The site on this target, a VapC family toxin of a type II toxin-antitoxin system from the Terrabacteria group, mixes greasy and charged side chains on a mostly helical surface. The problem for a binder, here a nanobody, is to cover the hydrophobic groups without burying any charge that lacks a partner. All structures and outcomes below are computed from models of the interface, and none is measured.

Target sequence: MKIVLDTNVLSELMKPQGSQTVKSWVAAQPRENLFTTSINQAEILGGIAIMPEGKRSKALQELAQAMFTEDFAGQILVFDSDSANCFAQITSDRRKKGKPIA

Starting nanobody: EVQLVESGGGLVRAGGSLRLSCAASLRDPSIRIIAMGWFRQDPGKEREFVAAIKWRLGLTSYPDSVKGRFTISKDNARNAVYLQMNNLKPEDTAVYYCAVEILSSRRRGEYDYWGQGTQVTVSS

Structure prediction before any mutation:
């Protein structure tokens, strides 16, 4: 089952004190089923780019670059009309499953 | 391309602890590690997943049989992973294998290289 991770989930994964429930759930998924979008990538990288320069922002920049080029290699959906429709359907299915069951 | 060397196995009494180590030697410095993990196997049985850690994000996963007792951690500088095994039980007795997934265009989600294994024996 293909799963699209949005910016909020990606941000939780990058936080040392992020939700262990989210981290454990993502870690259990086959890597080939985990996708994100170029919009989510832009939001993550853009958010880091406006941070004050320092050890934290540099560490996050390195982490984000590695995450997108390695963990999501070939699994970043380019945003266009067709990708937007696919993204909405996958995201809706995940939220419905997560909300009623949680 | 990658050689894995496990260590830290041995004999321990039930309830005891052991710490396994696995170091990856990369022949080519351009090789990128995606994940490392531990598996275990009794003779004549299928390998059982024990723990995994995603290299960059540090995300960990465990089956229910070891969750809460085993902890995987990593040392990026040494390309090494560790398995802290607490509250060991006789059913944890097995040969433990280290495995690594590297970034590859031909396969995803599968471990590419395996170690020779280290014996863990838990006596009652």
């Amino acid at each position: 089952m293909k799963i699209v991770l949005d910016t909020n989930v990606l941000s939780e994964l990058m936080k040392p004190q992020g939700s262990q429930t989210v981290k454990s759930w993502v870690a259990a998924q086959p890597r080939e089923n985990l996708f994100t979008t170029s919009i989510n990538q832009a939001e993550i990288l853009g958010g880091i780019a406006i941070m004050p320069e320092g050890k934290r922002s540099k560490a996050l920049q390195e982490l984000a670059q590695a995450m997108f080029t390695e963990d999501f290699a070939g699994q970043i959906l380019v945003f266009d009309s067709d990708s937007a429709n696919c993204f909405a359907q996958i995201t809706s299915d995940r939220r419905k499953k997560g909300k009623p069951i949680a | 391309e990658v050689q894995l060397v496990e260590s830290g196995g041995g004999l321990v009494r039930a309830g005891g602890s052991l710490r396994l180590s696995c170091a990856a030697s990369l022949r080519d410095p351009s090789i990128r590690i995606i994940a490392m993990g531990w598996f275990r196997q009794d003779p004549g049985k299928e390998r059982e997943f024990v723990a995994a850690i995603k290299w960059r994000l540090g995300l960990t996963s465990y089956p229910d049989s070891v969750k809460g007792r085993f902890t995987i951690s990593k040392d990026n500088a040494r390309n090494a992973v560790y398995l802290q095994m607490n509250n060991l039980k006789p059913e944890d007795t097995a040969v433990y294998y280290c495995a690594v997934e590297i970034l590859s265009s031909r396969r995803r989600g599968e471990y590419d290289y395996w170690g020779q294994g280290t014996q863990v024996t838990v006596s009652s």

Numbering is sequential along each chain. Every replacement is made in the binder, on the best design so far, called the incumbent.

L59K/L103S replaces Leu59 in CDR2, which rests against the target's Lys23 and Val26, and Leu103 in CDR3, which lies against its Glu70. Here is the call: predicted binding is sharply down. The variant has no reliable placement on the target. A lysine beside Lys23 may be repelled, though either replacement could be responsible.

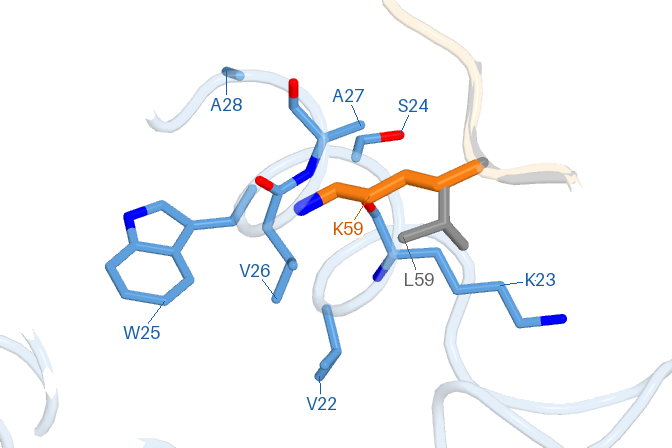
L59K is overlaid on the earlier pose near target Lys23 and Val26, with the old side chain gray, the new one orange and the target's residues blue. Dashes in these pictures mark polar contacts in a single prediction; the text goes by what most predictions agree on, which may be fewer bonds.

R32W/R108L alters Arg32 in CDR1, salt-bridged to the target's Glu70, and Arg108 in CDR3, which grazes its Arg31 and Glu32. As modeled, the pair appears to impair binding severely. No dependable complex emerges. Tryptophan cannot pair with a carboxylate as arginine does, a plausible cost that cannot be separated from that of R108L.

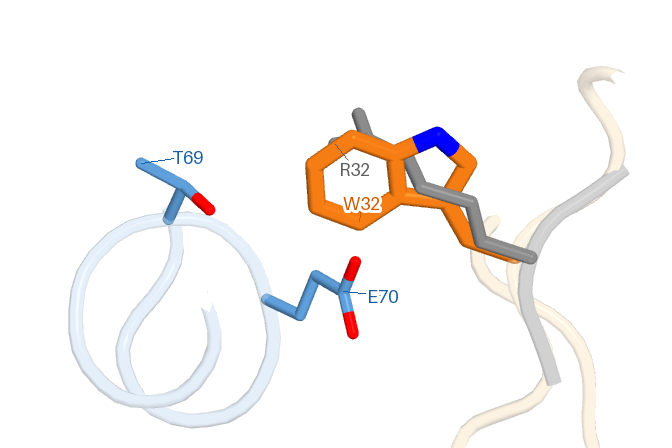
R32W is overlaid on the earlier pose beside target Thr69 and Glu70.

I102T changes a CDR3 isoleucine with no lasting target contact. Computed binding comes out weaker than for the incumbent. The binder's position becomes uncertain, which the contacts do not explain.

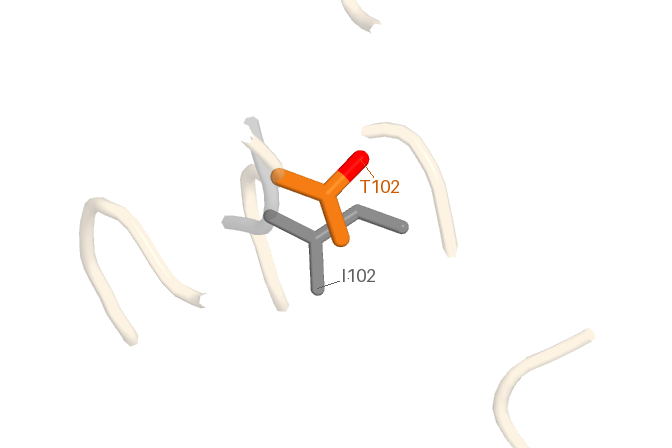
I102T is shown with no target residue close enough to draw.

R56V/E101Q replaces Arg56 in CDR2, which lies against the target's Ala66 and pairs with Glu70, and Glu101 in CDR3, which pairs with its Arg31. The change is predicted to hurt binding. The model settles on no clear arrangement, probably because neither neutral side chain can keep the old salt bridge.

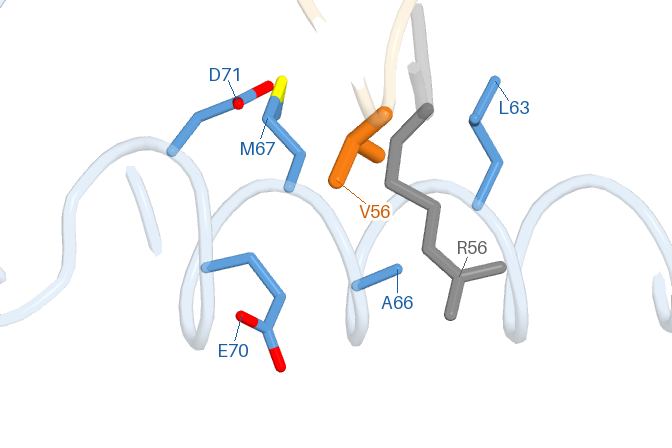
R56V is shown near target Ala66, Glu70 and Asp71.

L57Q/R107L involves Leu57 in CDR2, nestled among the target's Leu13, Leu63 and Met67, and Arg107 in CDR3, which brushes its Arg31. Carrying both, the binder forms a predicted interaction far weaker than the incumbent's. Its docking is unresolved. A polar amide in that greasy patch is the likelier cause, since Arg107 made so little contact.

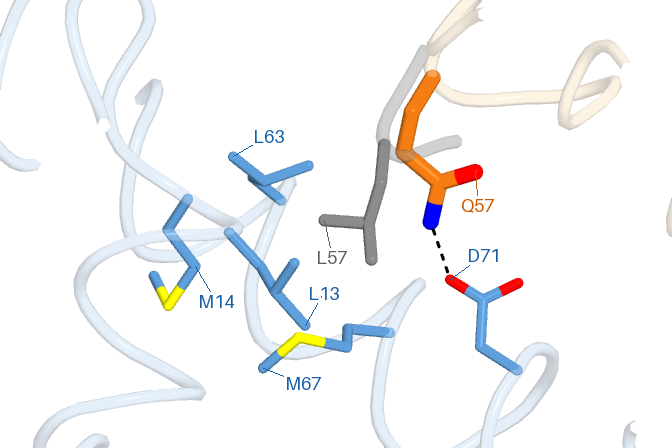
L57Q is shown among target Leu13, Leu63 and Met67.

G58N adds a side chain at a CDR2 glycine that has no consistent target contact. Swapped into the incumbent, it boosts computed binding, and this variant takes over. Asn58 also stays clear of the target. Asparagine tolerates many of the backbone shapes glycine adopts and might steady the loop between Leu57 and Leu59, but that is conjecture.

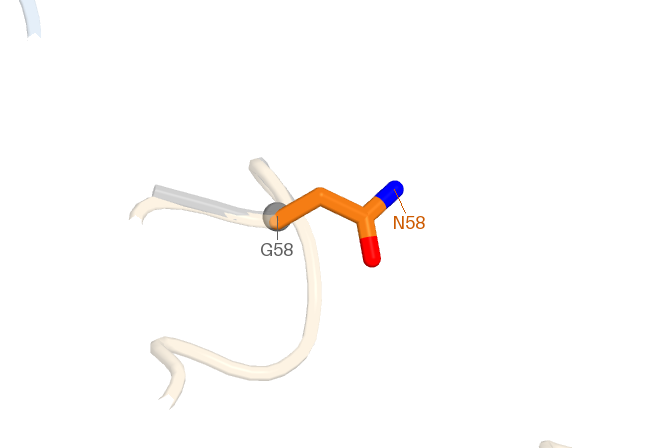
G58N is shown with no target residue in drawing range.

L59E/S61F changes CDR2's Leu59, now against the target's Leu13, Lys23 and Ala27, and Ser61, also against Ala27. The prediction is that binding is far down. No trustworthy pose results. Like lysine earlier, glutamate may be a poor cover for nonpolar surface, while phenylalanine may crowd Ala27.

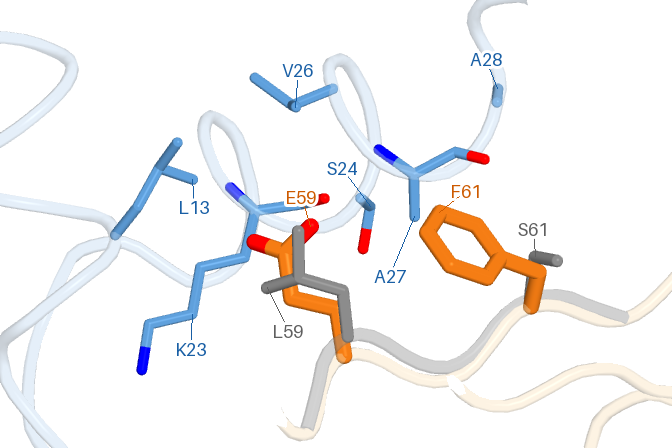
L59E/S61F is overlaid on the earlier pose near target Leu13, Lys23 and Ala27.

I34Q/G109D replaces Ile34 in CDR1, which sits against the target's Arg31 and Glu70, and Gly109 in CDR3, which skims Arg31. In the model, the pair appears to impair binding. Gln34 only brushes Arg31, Glu70 and Asp71. Asp109 hydrogen-bonds to the Arg31 backbone but lies near the target's like-charged Glu32. Elsewhere, the binder's Arg56 gains contact with Glu70 and a salt bridge to Asp71, while Leu57 loses Leu63. Looser packing and repulsion probably outweigh the new bonds.

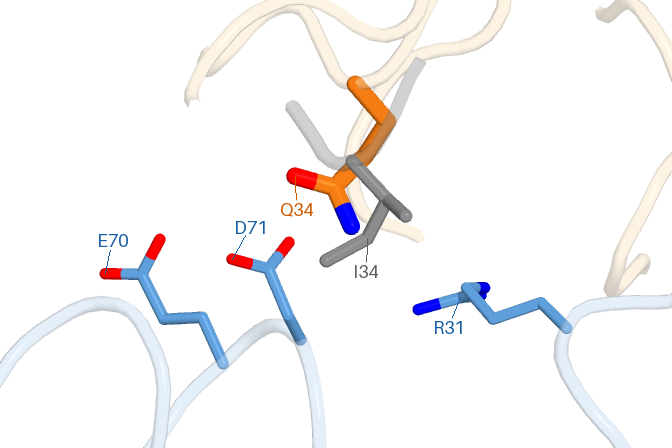
I34Q is shown beside target Arg31, Glu70 and Asp71.

L59Y/R108Q again changes Leu59, on the target's Leu13, Lys23 and Ala27. The binder's Arg108 by now lies along Arg31, despite their like charge, and Glu32, and hydrogen-bonds to Gln75 and the Ala73 backbone. Predicted binding comes out much weaker than the incumbent's. The complex is poorly defined. Tyrosine may be too bulky for leucine's place, and glutamine may fall short of arginine's partners.

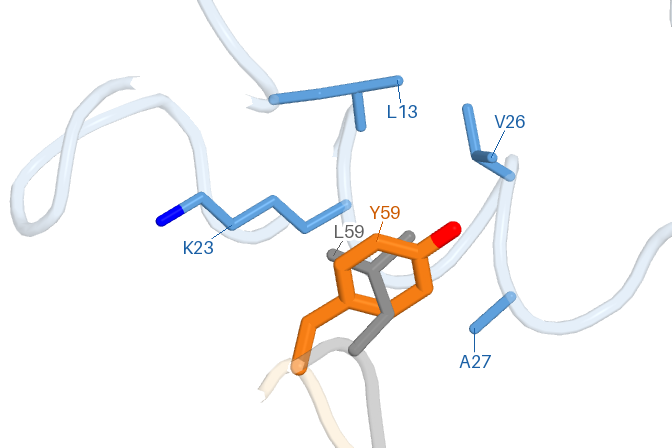
L59Y is shown against target Leu13, Lys23, Val26 and Ala27.

A35D puts an acid at a CDR1 alanine that does not engage the target. The change is expected to help binding, and the variant becomes the incumbent. Asp35 makes no steady contact either, but the binder's Lys54 gains a hydrogen bond to the target's Gln29 backbone, and Arg56 settles against Met67 and Asp71, while Leu57 leaves Leu63. The benefit seems indirect, perhaps through repositioning of CDR2.

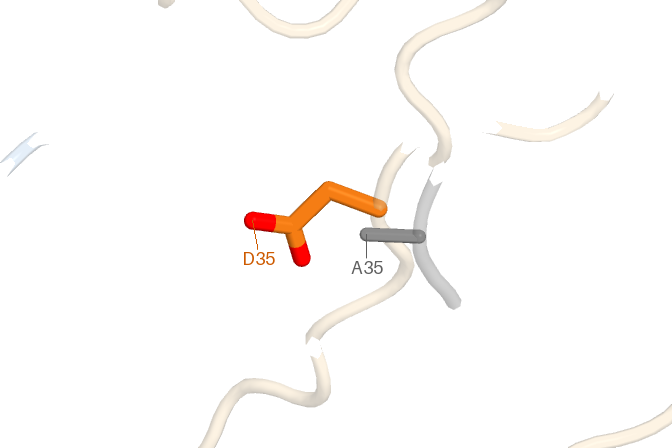
A35D is shown with no target residue near enough to appear.

R56A/L57S shortens Arg56, which spans the target's Leu63, Ala66 and Met67 and pairs with Glu70 and Asp71, and Leu57, which touches Leu13 and Met67. The binder's modeled interaction is far weaker than the incumbent's. It finds no convincing position, presumably because such small side chains give up both the charge pairing and the hydrophobic cover.

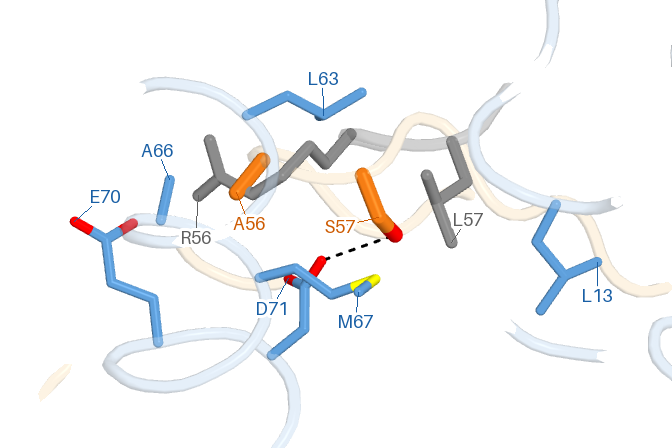
R56A/L57S is shown facing target Leu13, Met67, Glu70 and Asp71.

L57I exchanges that same leucine, on the target's Leu13 and Met67, for its isomer. Placed in the incumbent, it greatly impairs predicted binding. The binding mode is no longer clear. Isoleucine is just as greasy but branches nearer the backbone, so this position likely needs leucine's shape as well as its hydrophobicity.

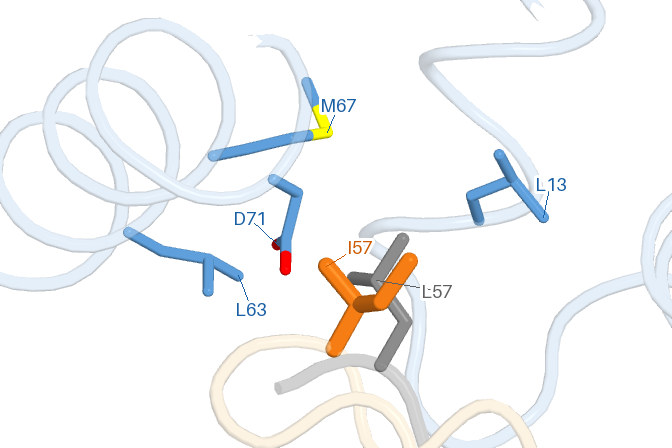
L57I is shown near target Leu13, Leu63 and Met67.

R32S/L59Y replaces Arg32, still paired with the target's Glu70, and Leu59, which covers its Leu13, Lys23, Val26 and Ala27. The computed call is that binding is steeply down. The model cannot place the binder with any certainty. A lost salt bridge and an oversized ring could each contribute, but neither position is tested alone.

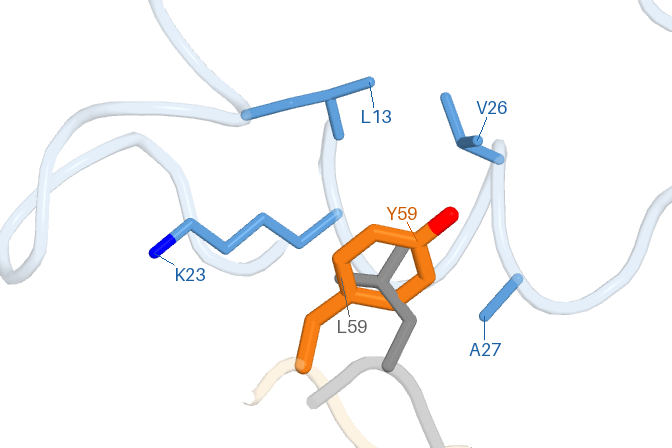
L59Y is shown beside target Leu13, Lys23, Val26 and Ala27.

T60K/S104Y changes Thr60 in CDR2, which grazes the target's Ala27, and Ser104 in CDR3, which has no regular contact. Modeled together, they appear to enhance binding, and both are carried forward. Lys60 still only grazes Ala27 and Tyr104 does not engage the target, so the contacts neither explain the gain nor assign it.

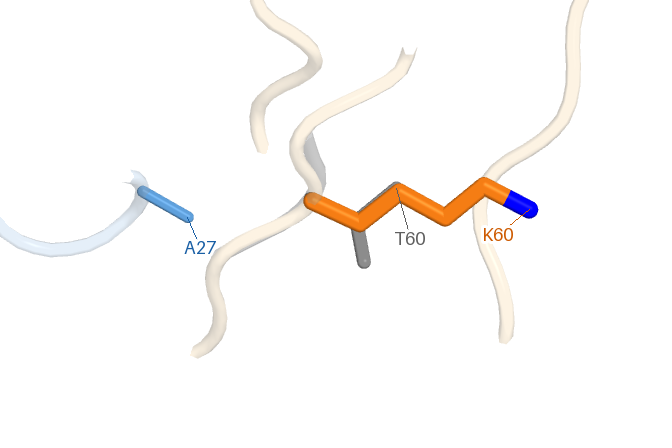
T60K is shown near target Ala27.

I102T/L103N revisits Ile102, still without a target contact, along with Leu103, which lies against the target's Glu70. Binding is predicted to come out stronger than for the incumbent, which this variant replaces. Neither new residue keeps a hold on the target, but the binder's Arg108 gains contact with Glu32. Removing a greasy group from beside a carboxylate may help. I102T alone fared worse earlier, so either Asn103 or the intervening replacements may make the difference.

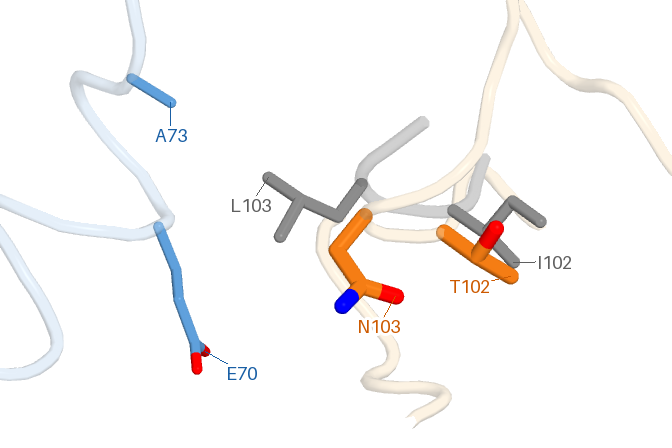
I102T/L103N is shown near target Glu70 and Ala73.

I34L/K54R replaces Ile34, against the target's Arg31 and Glu70, and Lys54 in CDR2, which touches Arg31 and hydrogen-bonds to the backbone of Ala27 and Gln29. The change hurts computed binding. Leu34 keeps Arg31 but loses Glu70, and Arg54 keeps Gln29 and Arg31 but loses the Ala27 bond. The binder's Arg108 gains contact with Arg31 and a bond to the Asp71 backbone, apparently too little to compensate for the poorer fit.

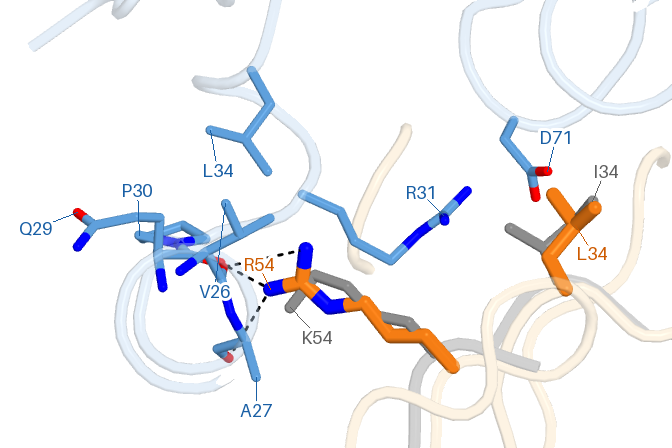
I34L/K54R is shown near target Ala27, Gln29 and Arg31.

The best design overall carries A35D/G58N/T60K/I102T/L103N/S104Y. Its interface is modeled with confidence, and its predicted binding is far better than that of the starting nanobody.

Final sequence: EVQLVESGGGLVRAGGSLRLSCAASLRDPSIRIIDMGWFRQDPGKEREFVAAIKWRLNLKSYPDSVKGRFTISKDNARNAVYLQMNNLKPEDTAVYYCAVETNYSRRRGEYDYWGQGTQVTVSS

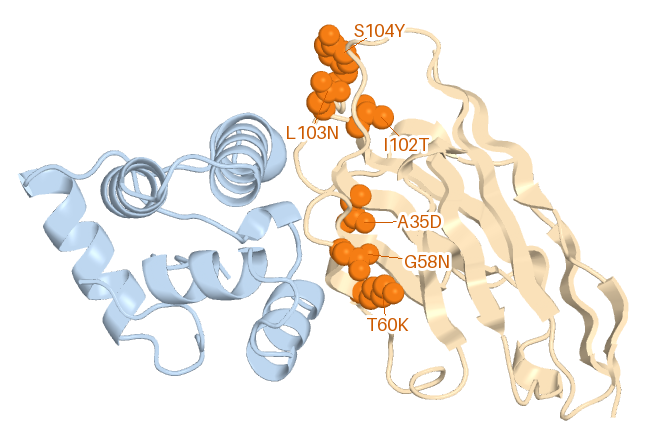
The final complex is shown with the target pale blue, the binder pale orange and the side chains that differ from the start as orange spheres.

For this target, the predictions favor a hydrophobic CDR2 core flanked by matched charges. The binder's Leu57 covers the target's Leu13, Leu63 and Met67, and Leu59 covers Leu13, Lys23, Val26 and Ala27, with a small Ser61 alongside. Arginines at binder positions 32 and 56 answer the target's Glu70, with Arg56 also reaching Asp71, and the binder's Glu101 answers Arg31. Ile34 fits against Arg31 and Glu70, Lys54 bonds to the backbone of Ala27 and Gln29, and Arg108 lies against Glu32 and Gln75.

The models argue against polar or differently branched residues at 57, charged or aromatic ones at 59, removing the salt bridges, and placing an acid near the target's Glu32. Only the case for Leu57 includes a single replacement, so the rest is inferred from pairs. The predicted gains come from keeping this core and placing polar residues at nearby loop positions, where they have little or no direct contact with the target.